A surface that mixes exposed hydrocarbon with charged groups sets a binder two tasks: to cover the nonpolar side chains closely, and to supply partners for the polar groups that lose their water. The Mu-like prophage FluMu gp41 family protein presents such a surface, spread across helices, loops and strands.

The target sequence is: MTDKTSANEKTVALDTPVVRGKTEITRITVRKPQSGALRGTRLQALMDMDVNAMITVLPRVTEPALTTQEINEMDPADLLSLSVEVITFLLPKSALSAFPTA

The starting design is a helical minibinder of 94 residues: SESAEERMRRDLREVAREAVAQFNSPRAFAEFLELLGVNGEEIVEELREEHGISDRRLRRVGVRGYVSLASEEYAREGFDVDEILEEVVEEALQ

Computed backbone of the complex, before any changes:
Amino acid sequence: MTDKTSANEKTVALDTPVVRGKTEITRITVRKPQSGALRGTRLQALMDMDVNAMITVLPRVTEPALTTQEINEMDPADLLSLSVEVITFLLPKSALSAFPTA
Amino acid sequence: SESAEERMRRDLREVAREAVAQFNSPRAFAEFLELLGVNGEEIVEELREEHGISDRRLRRVGVRGYVSLASEEYAREGFDVDEILEEVVEEALQ
């Protein structure tokens, strides 16, 4: 079991559970992408939240790992939430200083 | 006295309340996405027009994303922010 740290993963509660037979997945953990997770897509496509780019990357960085079919059938607001978490891991630290904290 | 973890929780609750006030429209969410380096207006228009996502759901995504970003500094300091993140977001949106 991999040690969990919030610096390297964030968990998203789904509004619409992903159903696998009799099981409902209600929470998905997004892990910080390593460079290998980005293979086969363009960074700019991920930054544009392109669905094809997300279908490529999300299976590699989600726990439980989402399938292509599940991503295609997923509630769009939940997909957006997962996508935002992936993007926030990819931001340079200088971009974080642009967000107000008060 | 208040522990460091309790101060983090209080701070993130305040951030969540501020985020709820900020994310009062789809435009506010588009502006947030643009701060992330993403084409927010195009994405928000597509989600609303092609996928029928409500303003309320866009607000929730924006608030969560904003609080998640604010939590990064605490996460780097070793706090487990996952436990509090959903709690403060849900609390602020009720």

All structures and outcomes here are computed predictions, untested by experiment. Each trial makes one or more swaps in the baseline, the best binder so far, and swaps are carried forward only if they improve on it.

The first trial is F79Y, in a loop where Phe79 only grazes the target's Ser6. The predicted verdict on binding is neutral. Tyr79 makes the same glancing contact, so the added hydroxyl probably finds little to do.

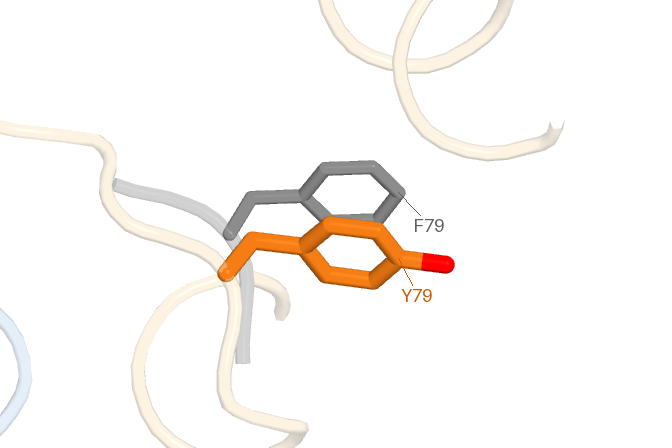
F79Y, with the old side chain gray and the new one orange; target residues, blue in other close-ups, are too distant to appear. These views use one predicted model apiece and draw its polar contacts as dashes; the text follows the consensus of the predictions, so the two can differ.

E72Q alters helix 4, where Glu72 forms a salt bridge with the target's Lys10. Under this variant, the modelled interaction is favored, and it becomes the baseline. Gln72 hydrogen-bonds to the backbone and side chain of the target's Thr88, while the binder's Gln22 and Phe23 gain contact with the target's Phe99. An amide can donate hydrogen bonds as a carboxylate cannot, which may repay the lost salt bridge.

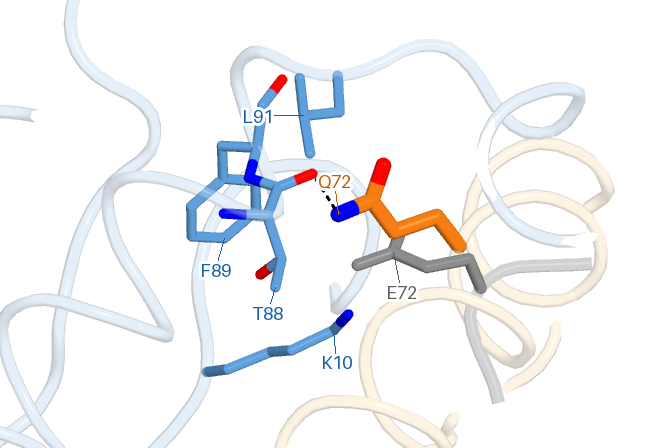
E72Q beside the target's Lys10, Thr88, Phe89 and Leu91.

V61I enlarges a helix 4 residue that rests against the target's Leu80 and Ser81. Predicted affinity is improved, and the swap is kept. Ile61 contacts the target's Ala77 and Leu80, suggesting that one extra carbon fits this small nonpolar patch more snugly.

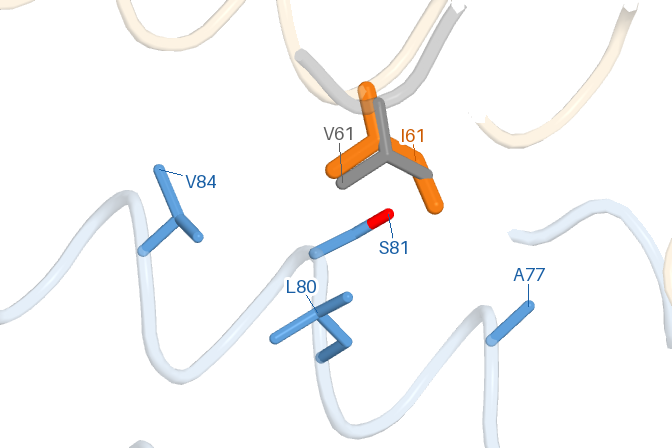
V61I among the target's Ala77, Leu80, Ser81 and Val84.

P26F replaces a helix 2 proline that has no consistent contact with the target. Where this swap is made, computed affinity slips. Phe26 finds no lasting partner either, so the contacts do not explain the loss.

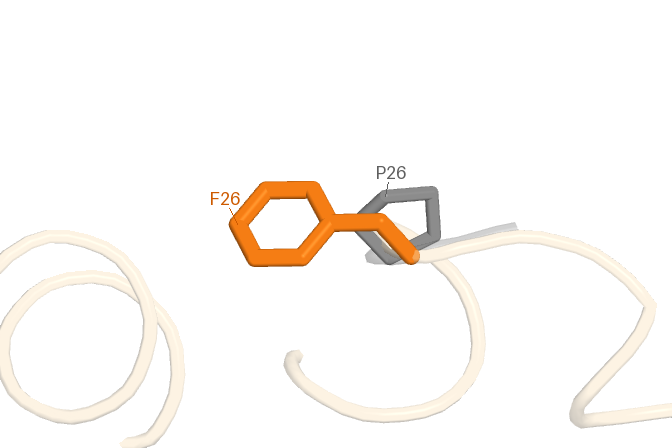
P26F, with no target residue near enough to draw.

D82L changes helix 5, where Asp82 pairs with the target's Lys4, lies against Lys10, and hydrogen-bonds to Thr11 and, through its own backbone, Ser6. If this swap is made, binding is expected to be poorer. Leu82 merely brushes that stretch of the target, probably because a hydrocarbon side chain cannot take over the carboxylate's polar bonds.

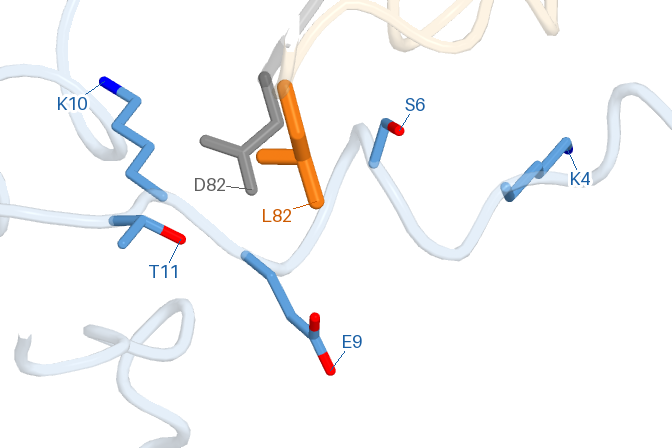
D82L with the target's Lys4, Ser6, Glu9, Lys10 and Thr11.

E86K reverses the charge of a helix 5 residue that forms a salt bridge with the target's Arg27. In the prediction, it makes for a far worse binder. No reliable arrangement of the complex emerges. The likely cause is that an attractive pair has become two positive charges facing each other.

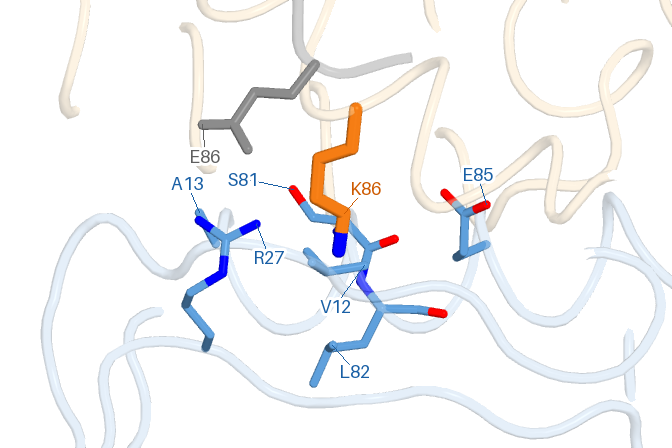
E86K laid onto the baseline pose, near the target's Val12, Arg27 and Glu85.

I53L exchanges isomers in a loop, where Ile53 leans on the target's Ala77. The computed verdict on binding is unfavorable. Leu53 still reaches that alanine, although the binder's Ile43 parts from the target's Asp48. Side-chain branching may influence the loop's shape, but the contacts offer no clear explanation.

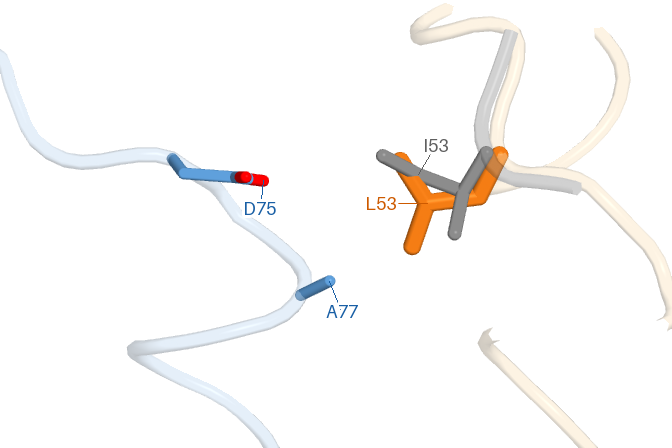
I53L beside the target's Asp75 and Ala77.

The next trial combines F32M, S68Y and A70Y. In helix 2, Phe32 meets the target's Phe99. In helix 4, Ser68 hydrogen-bonds to the target's Lys10, Glu85 and Thr88, and Ala70 skims the target's Lys93 and Leu96. Under this variant, the predicted interaction is strongly disfavored, and the binder cannot be placed with confidence. Tyrosine may be too bulky for the serine's polar niche, but no single swap can be blamed.

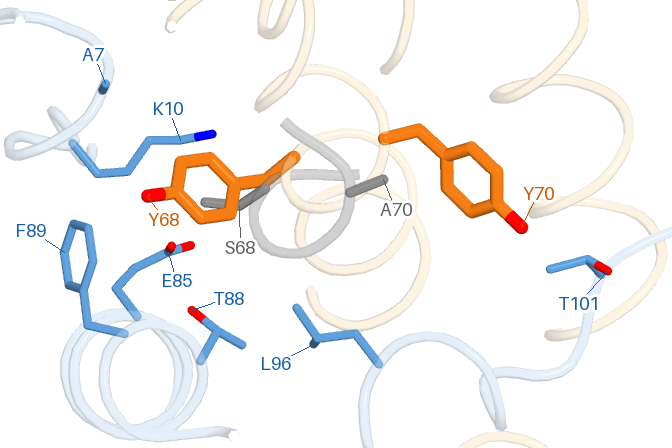
S68Y and A70Y with target residues including Lys10, Glu85, Thr88 and Leu96.

I61W puts the largest side chain where Ile61 meets the target's Ala77 and Leu80. Predicted affinity is severely compromised, with no dependable structure for the complex. The indole ring probably needs more room than exists between the two helices.

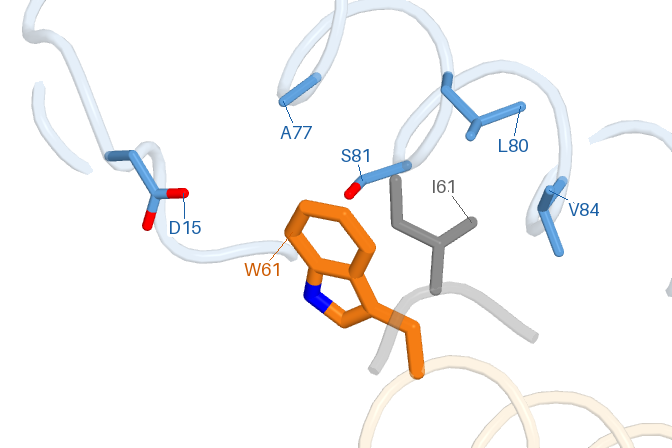
I61W with the target's Asp15, Ala77, Leu80, Ser81 and Val84.

R64Y replaces a helix 4 arginine that pairs with the target's Glu85 and hydrogen-bonds to the backbone of its Thr11. With this swap, modelled affinity falls. Tyr64 scarcely reaches the glutamate, and the binder's Ser68 loses a hydrogen bond to the target's Lys10. A neutral ring apparently cannot link the target's helix and strand as arginine does.

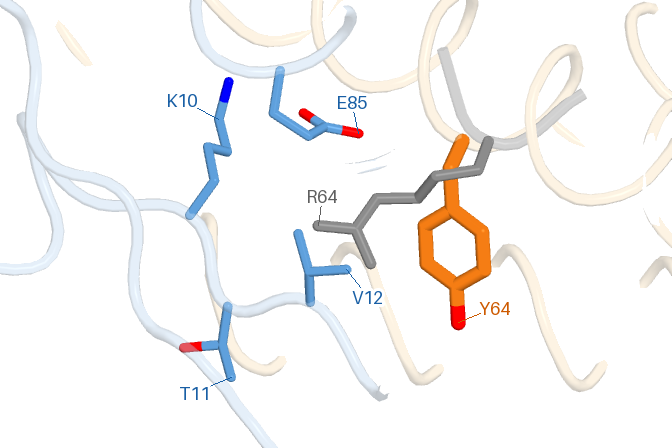
R64Y beside the target's Lys10, Thr11, Val12 and Glu85.

Y66E, L69V and S71M arrive together in helix 4. Tyr66 contacts the target's Leu96 and Phe99, Leu69 sits among the target's Thr88, Leu91 and Leu96, and Ser71 hydrogen-bonds to the target's Lys10. If all three are made, binding is expected to be much poorer, and the binder's placement becomes uncertain. A charge beside nonpolar groups, a shortened side chain and a lost hydroxyl could each contribute.

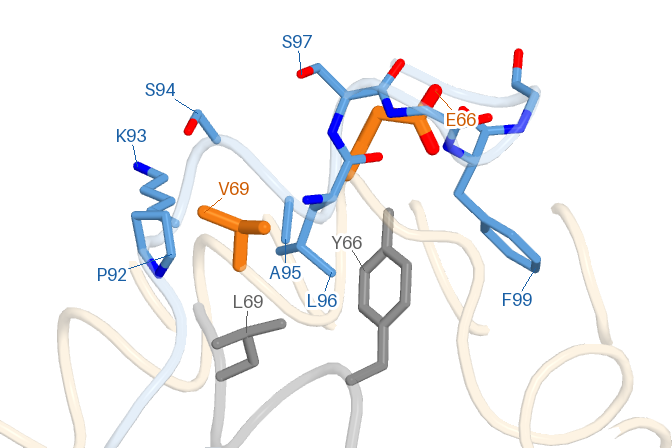
L69V and Y66E laid onto the baseline pose, along the target's Pro92 to Pro100.

L69H changes only the leucine that touches the target's Thr88, Leu91 and Leu96. It makes for an essentially unchanged binder in the prediction, so Leu69 stays. His69 retains those neighbors, reaches the target's Lys93 and hydrogen-bonds to the backbone of its Pro92. The cost of burying a polar ring may cancel these gains.

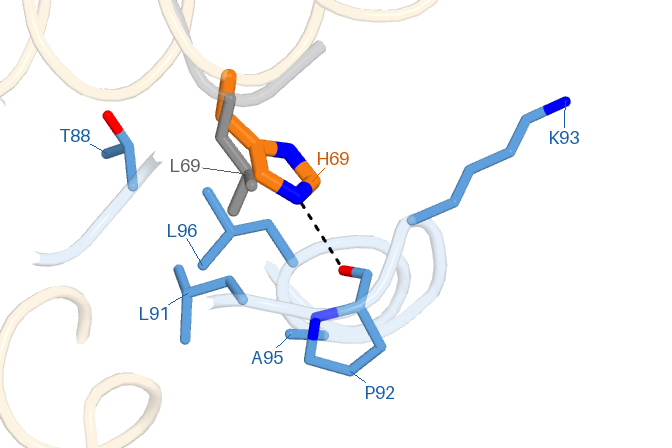
L69H among target residues including Thr88, Leu91, Pro92, Lys93 and Leu96.

I61S sets a small polar residue in place of the isoleucine facing the target's Ala77 and Leu80. The predicted verdict is strongly unfavorable, and no convincing complex results. Serine presumably leaves the patch uncovered. Taken with valine and tryptophan, it points to a need for a medium-sized nonpolar side chain.

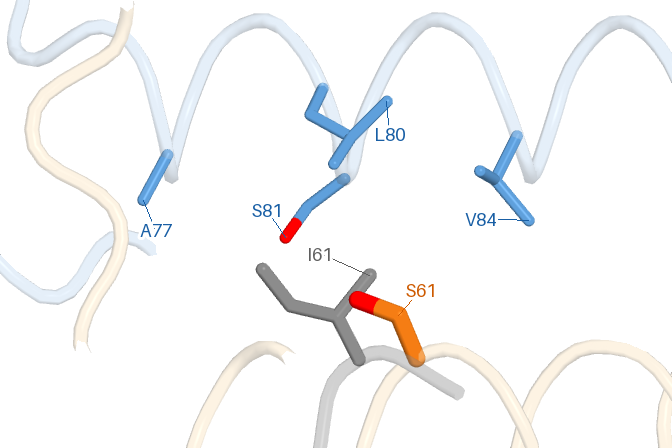
I61S laid onto the baseline pose, with the target's Ala77, Leu80, Ser81 and Val84.

R76P alters a helix 4 residue in faint contact with the target's Ala7 and Phe89. Under this variant, the computed interaction is heavily disfavored. Pro76 has no regular partner, and the binder's Tyr66 and Ser68 lose interactions with the target's Leu96 and Thr88, respectively. Proline lacks the amide hydrogen used in helical bonding, so it may distort the helix that carries them.

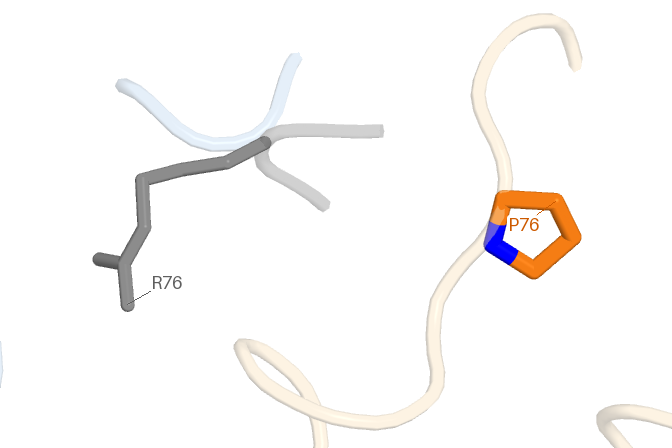
R76P, with the earlier binder laid onto the new pose and no target residue close enough to draw.

Q22S shortens a helix 1 residue lying against the target's Phe99 and Thr101. Predicted affinity is about unaltered, and Gln22 remains. Ser22 still touches the phenylalanine and hydrogen-bonds to the backbone of the target's Ala102, perhaps an even exchange for the threonine contact.

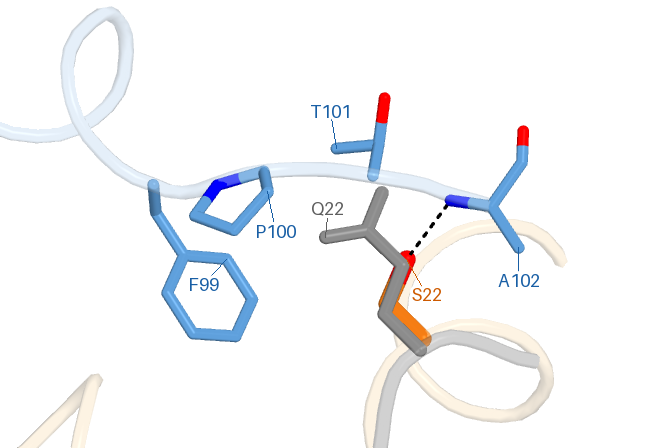
Q22S beside the target's Phe99, Pro100, Thr101 and Ala102.

Another trial joins E14R, E18R and V38M. Neither Glu14 nor Glu18, both in helix 1, consistently meets the target, while the loop residue Val38 touches the target's Met47. Where these swaps are made, predicted affinity climbs, and all three enter the baseline. Met38 spans the target's Met47, Met49 and Ile87, Arg18 grazes the target's Thr101 and Ala102, and Arg14 has no settled partner. Broader nonpolar coverage is a plausible reason, but its effect cannot be separated from that of the charge reversals.

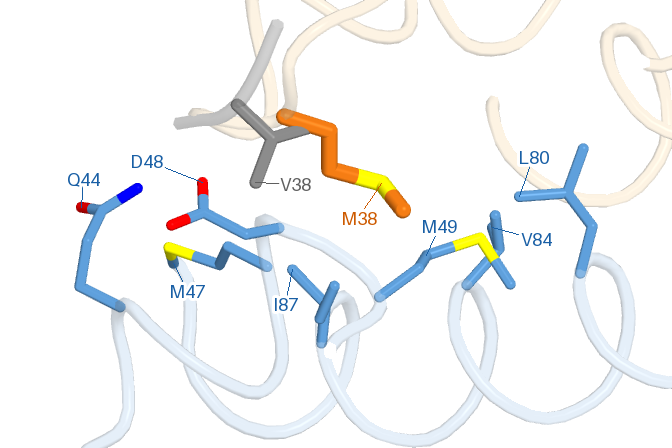
V38M among target residues including Met47, Met49 and Ile87.

R57L replaces a helix 4 arginine that forms salt bridges with the target's Asp15, Asp75 and Asp78. If it is made, binding is expected to be far poorer. Leu57 rests against the target's Asp15 and Ala77, but probably leaves the clustered carboxylates without a compensating charge.

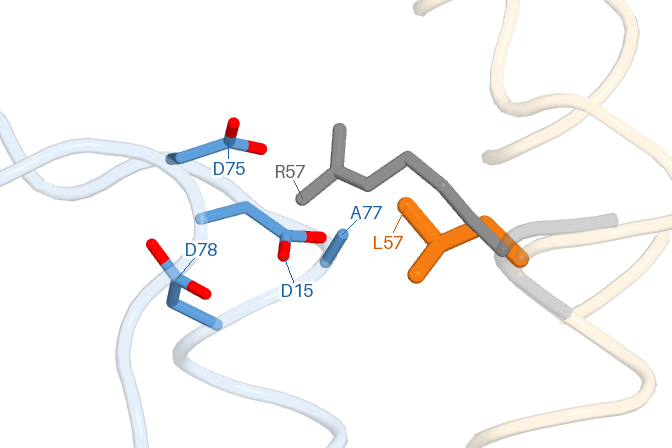
R57L with the target's Asp15, Asp75, Ala77 and Asp78.

The best design carries E14R, E18R, V38M, V61I and E72Q. It is predicted to bind far better than the start, through a confidently modelled interface.

Its sequence is: SESAEERMRRDLRRVARRAVAQFNSPRAFAEFLELLGMNGEEIVEELREEHGISDRRLRRIGVRGYVSLASQEYAREGFDVDEILEEVVEEALQ

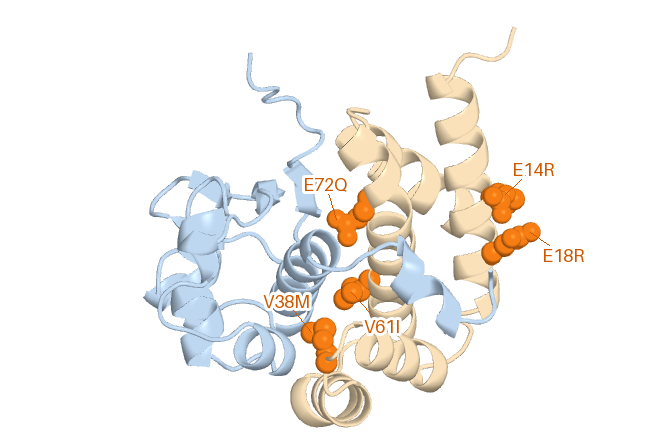
The final complex, with the target pale blue, the binder pale orange and the side chains that differ from the start as orange spheres.

The predictions favor an interface built around helix 4 and supported by helix 5, with charges matched locally. The binder's Arg57 answers the target's aspartate cluster, Arg64 the target's Glu85, and Glu86 the target's Arg27. Hydrogen bonds come from Asp82 at the target's Thr11 and from a neutral amide at binder position 72, beside the target's Thr88.

For the nonpolar surface, they favor a medium-sized hydrophobic residue at binder position 61, where isoleucine is the best of those tried, while position 69 accepts leucine or histidine. Support for the binder's long Met38, small Ser68, and aromatic Phe32 and Tyr66 is less direct, since each is varied only in combination. The changes to avoid are removing or reversing the matched charges, overfilling or underfilling position 61, putting proline into helix 4, and assuming that binder residues with little target contact, such as Pro26 and Ile53, are free to vary.